Designing a nanobody against a Bacillaceae group-specific protein

The starting design is a 117-residue nanobody (VHH) that meets its target, a group-specific protein from Bacillaceae, mainly through CDR3 and CDR2. Every structure and binding outcome here comes from prediction, and nothing was measured.

Target sequence: MRFDEQPVTVDENVNVFAAIPEDGTVIGTATQEELQMAQELECRHLAHMRLMDSNIQIQGASYKELLQEYLEFETKSAEFWKAIYKRLDVPWEWILRIDLAHGYIYVINPFDDEVID

Starting nanobody: QVQLVESGGGLVQAGGSLRLSCAASGITSSIKVMAWYRQDPGKQRALVARIFDSGNINYDDSVKGRFTISRDNAKNTVHLQMNSLKPEDTAVYYCNAFVLANRLEYWGQGTQVTVSS

Predicted structure:
Amino acid sequence: MRFDEQPVTVDENVNVFAAIPEDGTVIGTATQEELQMAQELECRHLAHMRLMDSNIQIQGASYKELLQEYLEFETKSAEFWKAIYKRLDVPWEWILRIDLAHGYIYVINPFDDEVID
Amino acid sequence: QVQLVESGGGLVQAGGSLRLSCAASGITSSIKVMAWYRQDPGKQRALVARIFDSGNINYDDSVKGRFTISRDNAKNTVHLQMNSLKPEDTAVYYCNAFVLANRLEYWGQGTQVTVSS
Repeated sequence: MRFDEQPVTVDENVNVFAAIPEDGTVIGTATQEELQMAQELECRHLAHMRLMDSNIQIQGASYKELLQEYLEFETKSAEFWKAIYKRLDVPWEWILRIDLAHGYIYVINPFDDEVID
Repeated sequence: QVQLVESGGGLVQAGGSLRLSCAASGITSSIKVMAWYRQDPGKQRALVARIFDSGNINYDDSVKGRFTISRDNAKNTVHLQMNSLKPEDTAVYYCNAFVLANRLEYWGQGTQVTVSS
């Protein structure tokens, strides 16, 4: 079992030292607390994007409050990801994503679809 | 404020061509990945093509040889040249951008492509 509520230790079988894993490879699972935070952050981000897409005129103190909330969101999102990378002990240069339905943390590999033949 | 705006969709006959464009504005950091997804009615969004800031490209097998993705990093613009269109290519096409600095993913509102027999 790769994840026995503890990820399979990163060793030669995962081959993390040779190359980025195959695109979509699950390298860990979010804890319940991490998954809840990821869902909250996504919800906040979508709300901000919908507000910008709506072309609603926002002025004065309301605009400043929205900007402050967005900056707080970005800070929390950055701290969240730093903690994930540290916990999983993966290079910051890897691109990680989280499946919000199940909490799987998987990698995006920019080289995986190279044509051979 | 980040905004992705798609254009170029429409109605075209099978065998025809369309060129989709997407401009990203409000992003102060470089965009690591720009992509096109499409969504058939009743299905989840599926990757059509993505292009990294390095120039590496991935295509879904169903569009290889017919579609070409390209990007202009200076203008934060991505294009999808769609040739030899089939009725199966009918979908809403979404622009997507991933910014590595903040680990955030951004979506456009979508543009309809309809390919008639």

Residues are numbered sequentially along each chain, without an antibody numbering scheme. In CDR3, the nanobody's Arg103 lies against the target's Trp81 and Trp92, while its Leu104 and Tyr106 cover helical surface at target His45, Met49 and Phe73. Binder Lys32 and Phe98 rest on Ile95 in a target strand, and binder Glu105 pairs with Arg97 on the same strand.

In CDR2, Arg50 forms a salt bridge with target Asp23, and Phe52 and Asn56 follow the target from Ile108 to Phe111. The framework's Gln1 and Gln109 touch target Met52 and Asp53. Each mutant is compared with the parent sequence, meaning the best design up to that point.

Mutant 1. Valine in place of Arg50, in CDR2, ranks far lower. The arginine makes a salt bridge with target Asp23, which a short, uncharged side chain cannot do. The mutant has no reliable placement on the target, suggesting that this charge pair helps anchor the nanobody.

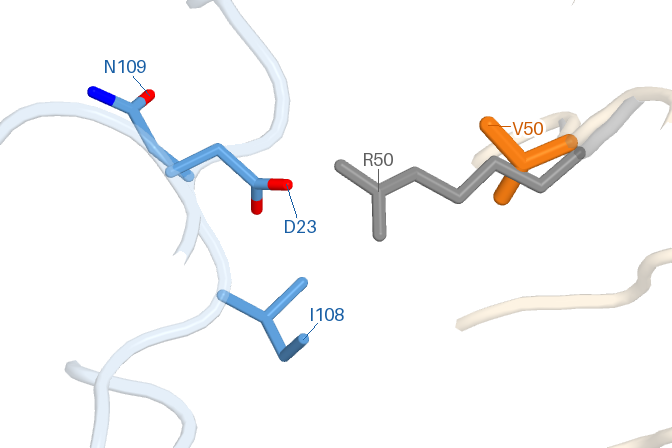
Valine in place of Arg50, overlaid on the parent's pose near target Asp23, Ile108 and Asn109, with the old side chain gray, the new one orange and target residues blue. In every panel, a dashed line is a polar contact in that particular model; a bond that most other predictions lack is treated as absent in the text.

Mutant 2. With arginine in place of Phe98, in CDR3, computed binding goes down sharply. The phenyl ring lies against target Ile95, whereas the mutant's position is uncertain. A positive charge probably suits neither that nonpolar contact nor the target's nearby Arg97.

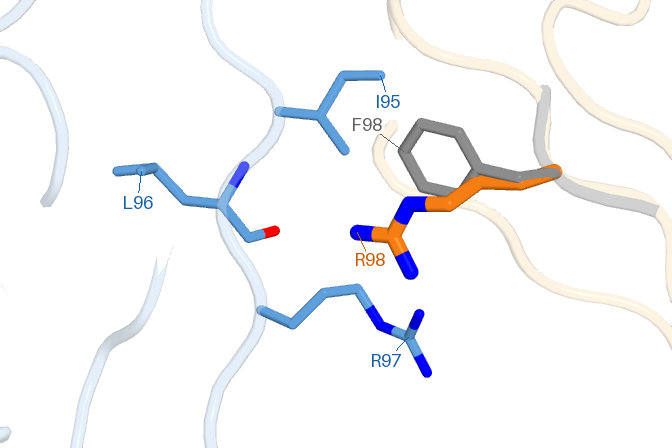
Arginine in place of Phe98, overlaid on the parent's pose beside target Ile95, Leu96 and Arg97.

Mutant 3. Methionine in place of Phe52, in CDR2, is strongly disfavored by the calculation. The parent's ring rests on target Ile108 and Pro110, and no dependable arrangement emerges without it. Methionine is also hydrophobic, so the flat, rigid shape of the ring may be what counts.

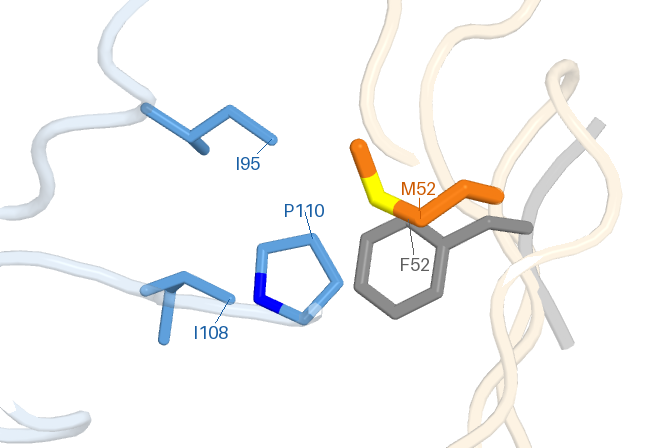
Methionine in place of Phe52, with target Ile95, Ile108 and Pro110.

Mutant 4. Asparagine in place of Glu105, in CDR3, ranks lower. The glutamate lies along target Arg97 and forms a salt bridge with it. The neutral asparagine instead hydrogen-bonds to target Glu114 and touches Ile116, with the nanobody docked differently. The charge pair likely helps set the original orientation.

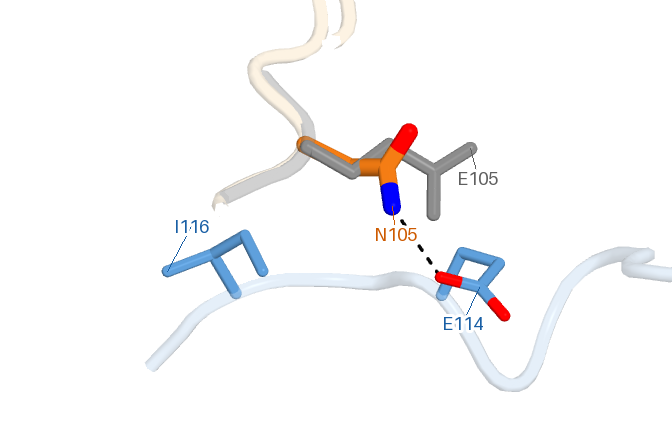
Asparagine in place of Glu105 near target Glu114 and Ile116, with the parent overlaid on the new pose.

Mutant 5. Asparagine in place of Lys32, in CDR1, together with tryptophan in place of Arg103, in CDR3, sends computed binding far down. In the parent, the lysine touches target Ile95. The arginine lies against target Trp81 and Trp92 and hydrogen-bonds to Tyr85 and the backbone of Trp92 and Trp94. Tryptophan is unlikely to reproduce that network, but either substitution could explain why the model cannot place this mutant.

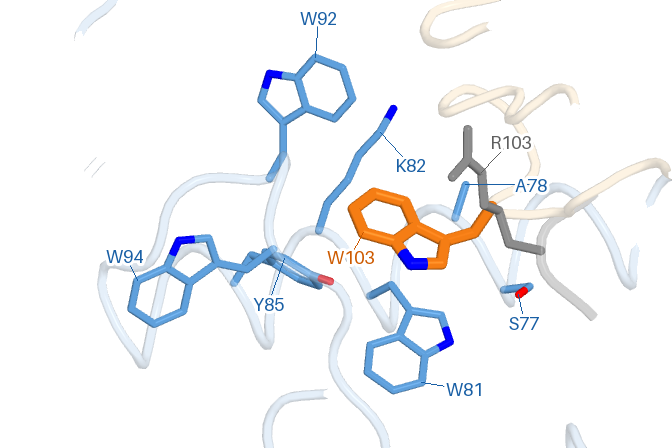
Tryptophan in place of Arg103, among target Trp81, Tyr85, Trp92 and Trp94.

Mutant 6. Two CDR2 substitutions, isoleucine in place of Phe52 and aspartate in place of Asn58, rank much lower. The first removes the ring from target Ile108 and Pro110, and the second adds negative charge where the asparagine grazes target Asp113. Both are plausible reasons for the uncertain docking.

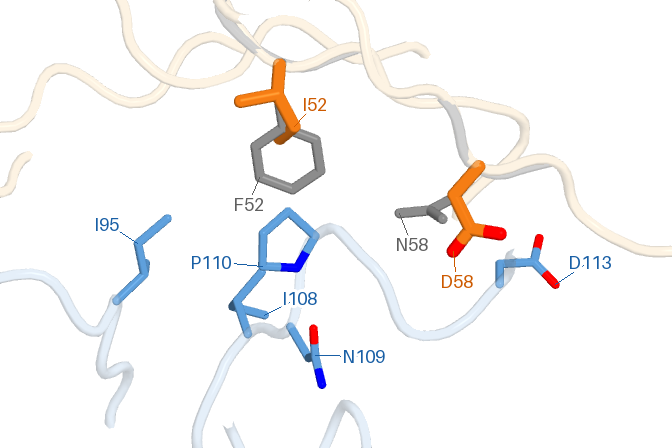
Isoleucine in place of Phe52 and aspartate in place of Asn58, overlaid on the parent's pose near target Ile108, Pro110 and Asp113.

Mutant 7. The combination of asparagine in place of Leu104 and tyrosine in place of Glu105 is heavily disfavored by the calculation. These CDR3 neighbors supply a hydrophobic contact with target His45 and Phe73 and the salt bridge to target Arg97. The new side chains are poorly suited to either job, and no convincing complex results.

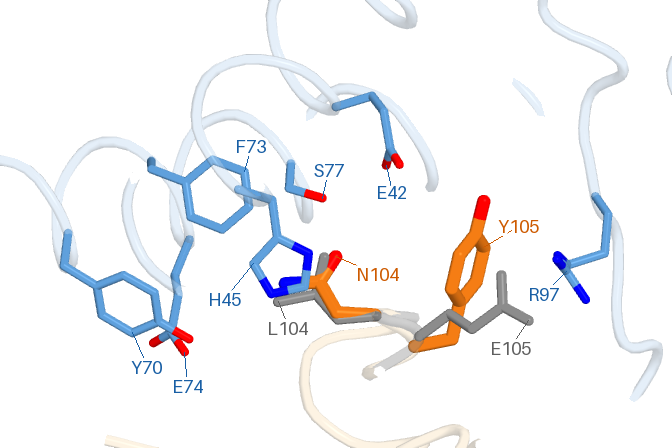
Asparagine in place of Leu104 and tyrosine in place of Glu105, overlaid on the parent's pose near target His45, Phe73 and Arg97.

Mutant 8. Glutamine in place of Leu104, on its own, ranks far lower. Leucine fits against the rings of target His45 and Phe73, and with a polar amide there the nanobody has no clear seat. This helical patch appears to need a nonpolar partner.

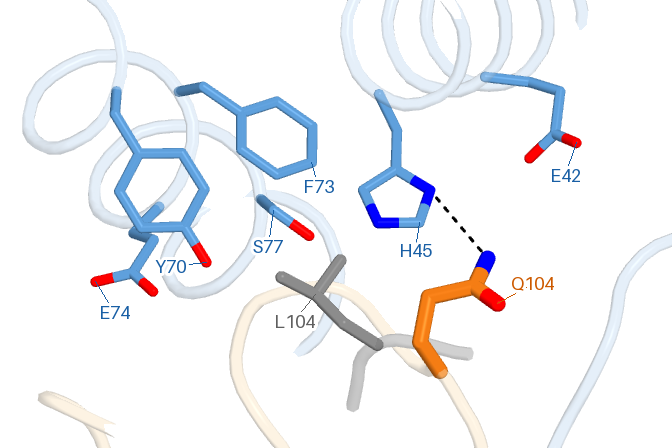
Glutamine in place of Leu104, with target His45, Tyr70 and Phe73.

Mutant 9. With lysine in place of Leu100 and arginine in place of Asn102, both in CDR3, computed binding goes down steeply. The leucine only brushes target Ile95, and the asparagine target Glu74 and Ser77. Such light contacts do not explain why the model loses a credible pose. Two added positive charges near the binder's own Arg103 might disturb the loop.

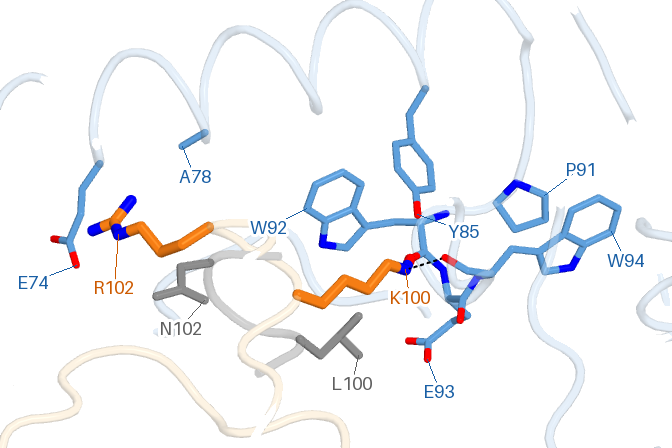
Lysine in place of Leu100 and arginine in place of Asn102, near target Glu74, Trp92 and Glu93.

Mutant 10. Proline in place of Leu100, paired with glutamine in place of Arg103, ranks much lower. The leucine's contact with target Ile95 is marginal, but proline restricts the backbone. Glutamine lacks the arginine's reach and the positive charge that suits the target's tryptophan rings. Either could account for the unresolved placement.

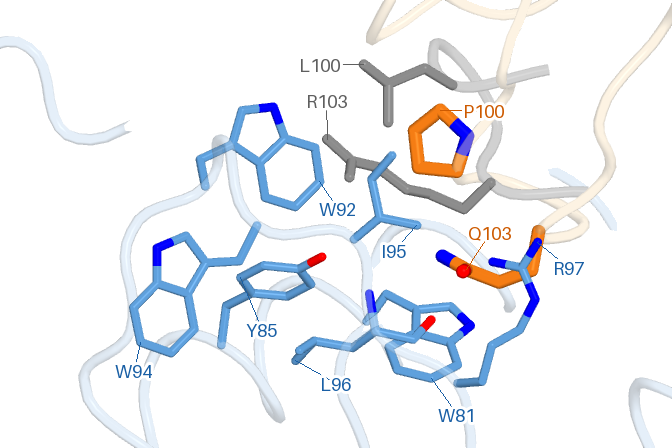
Proline in place of Leu100 and glutamine in place of Arg103, near target Trp81, Tyr85, Trp92 and Ile95.

Mutant 11. Tyrosine in place of Arg50 is strongly disfavored by the calculation. It is large and can donate a hydrogen bond, but it cannot form the salt bridge to target Asp23, and the docking is again uncertain. Taken with the valine result, this points to charge mattering more than bulk.

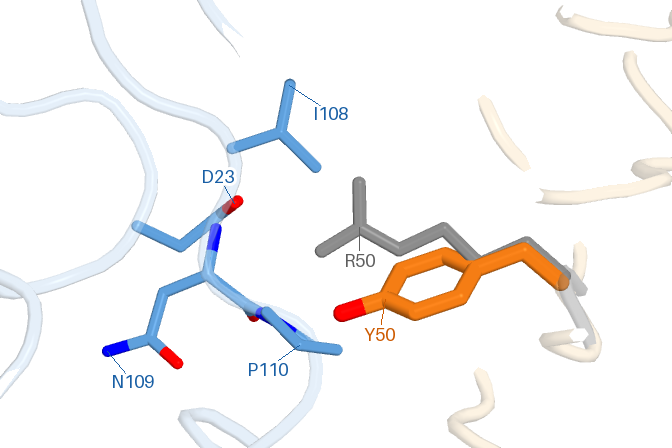
Tyrosine in place of Arg50, overlaid on the parent's pose near target Asp23, Ile108 and Pro110.

Mutant 12. With isoleucine in place of Val33, in CDR1, computed binding goes up. Valine has no consistent contact with the target, while isoleucine, one carbon larger, reaches target Ile108. It probably fills a small hydrophobic gap. The binder's Trp107 also gains a contact with target Met49. This mutant becomes the parent sequence.

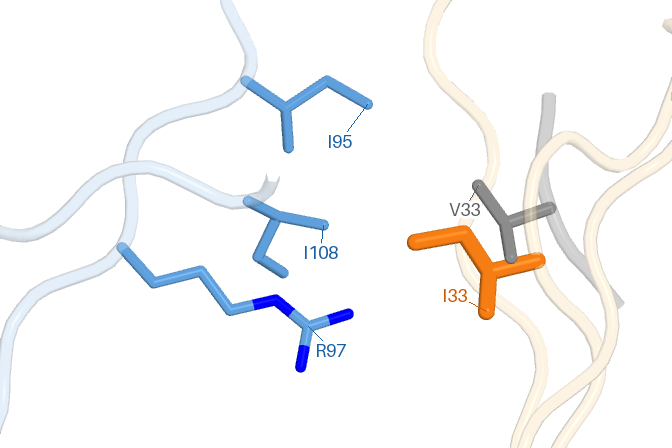
Isoleucine in place of Val33, with target Ile95, Arg97 and Ile108.

Mutant 13. Phenylalanine in place of Lys32, with histidine in place of Ile57 in CDR2, ranks far below the new parent. The lysine lies against target Ile95, while the isoleucine makes no lasting contact. A rigid ring may not fit where the flexible lysine does, although the paired change leaves the cause of the unreliable pose open.

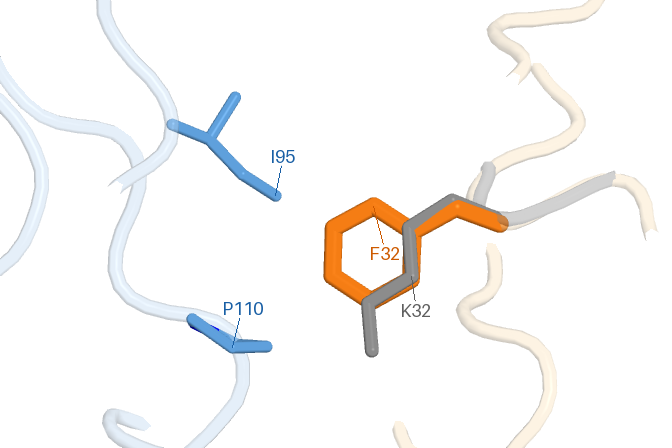
Phenylalanine in place of Lys32, overlaid on the parent's pose beside target Ile95 and Pro110.

Mutant 14. Combining phenylalanine in place of Lys32 with tryptophan in place of Phe98 brings computed binding sharply down. Both original side chains touch target Ile95, and the model finds no trustworthy fit for their replacements. Two bulkier groups may crowd that spot.

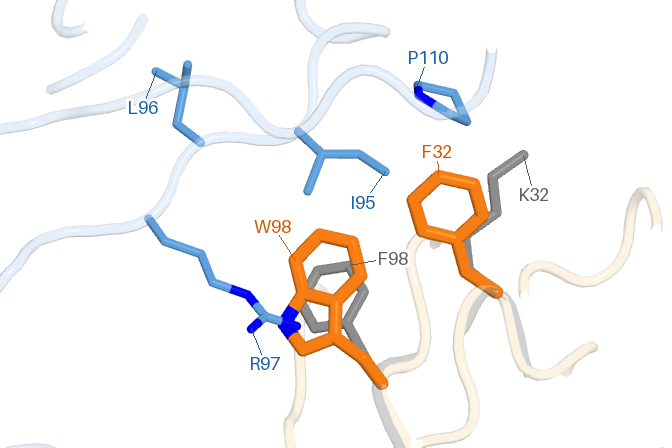
Phenylalanine in place of Lys32 and tryptophan in place of Phe98, overlaid on the parent's pose around target Ile95 and Arg97.

Mutant 15. Glycine in place of Asn56, in CDR2, plus aspartate in place of Leu104 is heavily disfavored by the calculation. In this parent, the asparagine hydrogen-bonds to the backbone of target Pro110, whereas glycine keeps no regular contact. The aspartate merely grazes target His45 and loses Phe73, and the nanobody sits differently. This fits a nonpolar preference at 104, though the lost hydrogen bond may contribute.

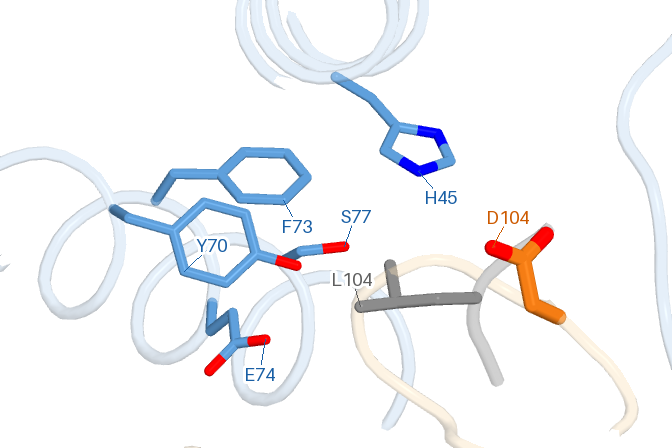
Aspartate in place of Leu104, with target His45, Tyr70 and Phe73.

Mutant 16. Valine in place of Arg50, this time with tyrosine in place of Asn58, ranks far lower. The salt bridge to target Asp23 is removed, and a ring replaces an amide that skims target Asp112 and Asp113. No clear pose emerges. Valine alone had the same effect earlier, so little can be inferred about the tyrosine.

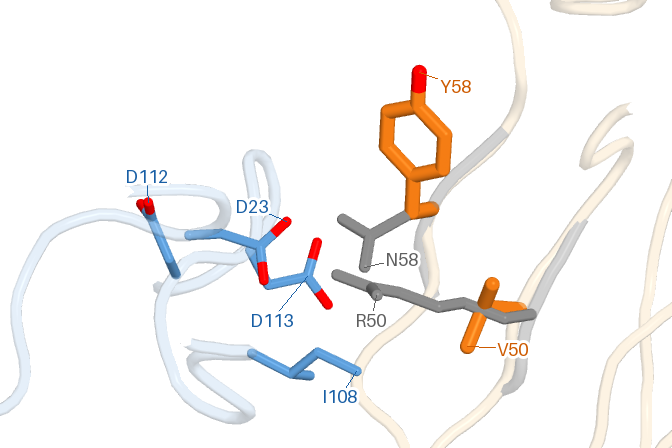
Valine in place of Arg50 and tyrosine in place of Asn58, overlaid on the parent's pose near target Asp23, Asp112 and Asp113.

Mutant 17. Asparagine in place of Ser54, in CDR2, together with tyrosine in place of Phe98 is favored by the calculation. Serine only just reaches target Pro110, while the longer asparagine hydrogen-bonds to its backbone. Tyrosine keeps the ring on target Ile95 and adds contact with Arg97. Either or both may drive the gain, which comes even as binder Trp107 loses target Met49 and binder Glu105 moves close to the like-charged target Glu42. Both substitutions join Ile33 in the parent sequence.

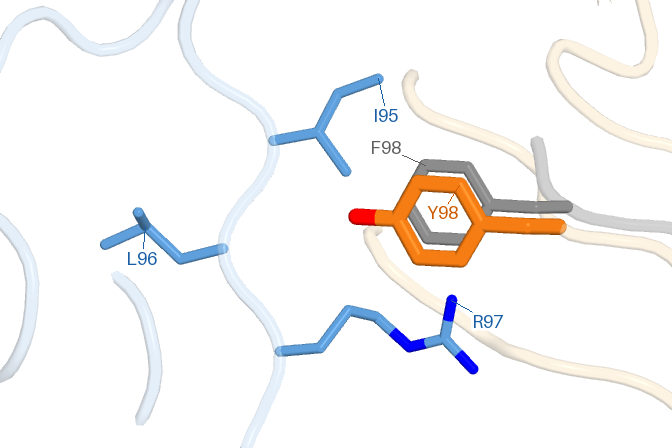
Tyrosine in place of Phe98, with target Ile95, Leu96 and Arg97.

Mutant 18. Tyrosine in place of Ile57 leaves computed binding about level. The isoleucine makes only glancing contact with target Glu114, and the tyrosine finds no persistent partner. The position seems peripheral, and the parent keeps its isoleucine.

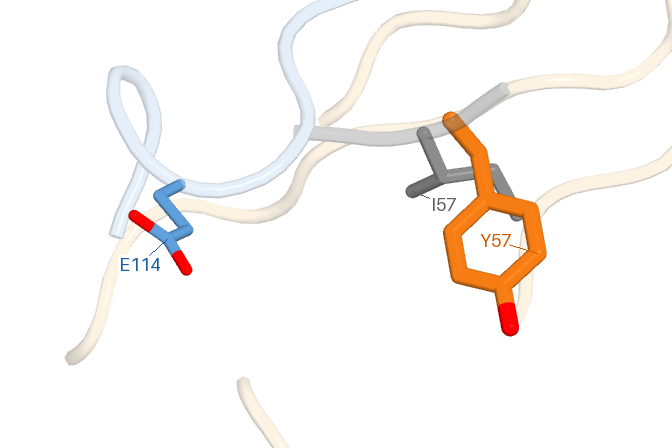
Tyrosine in place of Ile57, with target Glu114.

Mutant 19. With isoleucine in place of Leu100 and tyrosine in place of Glu105, the design ranks much lower and cannot be placed reliably. The leucine lightly touches target Glu93, Trp94 and Ile95. The glutamate forms the salt bridge to target Arg97, and its backbone hydrogen-bonds to target His45. Losing the bridge probably outweighs any relief of repulsion from target Glu42, though isoleucine could also alter the loop.

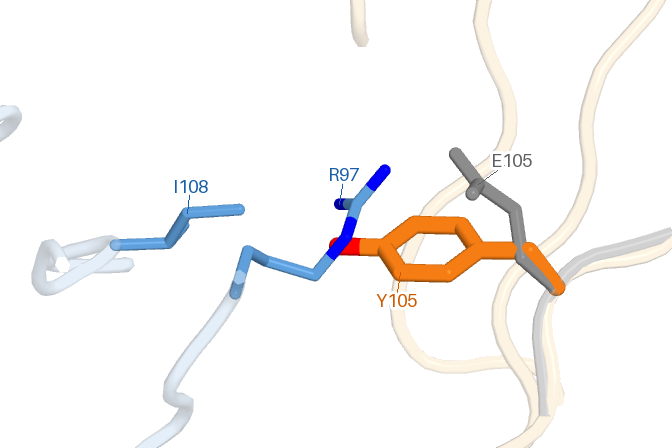
Tyrosine in place of Glu105, overlaid on the parent's pose near target Arg97 and Ile108.

The best design overall is mutant 17, which carries isoleucine in place of Val33, asparagine in place of Ser54 and tyrosine in place of Phe98. It ranks far higher than the start, and its interface is predicted with confidence.

Final nanobody: QVQLVESGGGLVQAGGSLRLSCAASGITSSIKIMAWYRQDPGKQRALVARIFDNGNINYDDSVKGRFTISRDNAKNTVHLQMNSLKPEDTAVYYCNAYVLANRLEYWGQGTQVTVSS

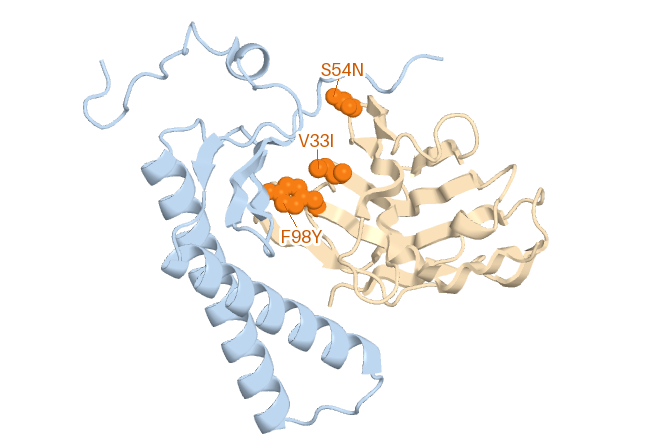
The final complex, with the target pale blue, the nanobody pale orange and the side chains that differ from the start as orange spheres.

For this target, the predictions favor keeping two charge pairs: binder Arg50 with target Asp23, and binder Glu105 with target Arg97. They favor an aromatic ring at binder position 52 against target Ile108 and Pro110, and a nonpolar leucine at 104 against target His45 and Phe73. Binder Arg103, with its hydrogen bonds among the target's aromatic residues, and Lys32, on target Ile95, also look worth keeping, although each was changed only alongside another substitution.

Around that core, the predictions favor small additions to the binder. Isoleucine at 33 reaches target Ile108. Asparagine at 54, bonding to the target's Pro110 backbone, and tyrosine at 98, spanning its Ile95 and Arg97, are favored as a pair. The changes to avoid, by these calculations, are neutralizing either salt bridge, removing the ring at 52, putting a polar group at 104, and bringing arginine at 98 or two bulkier rings up against target Ile95.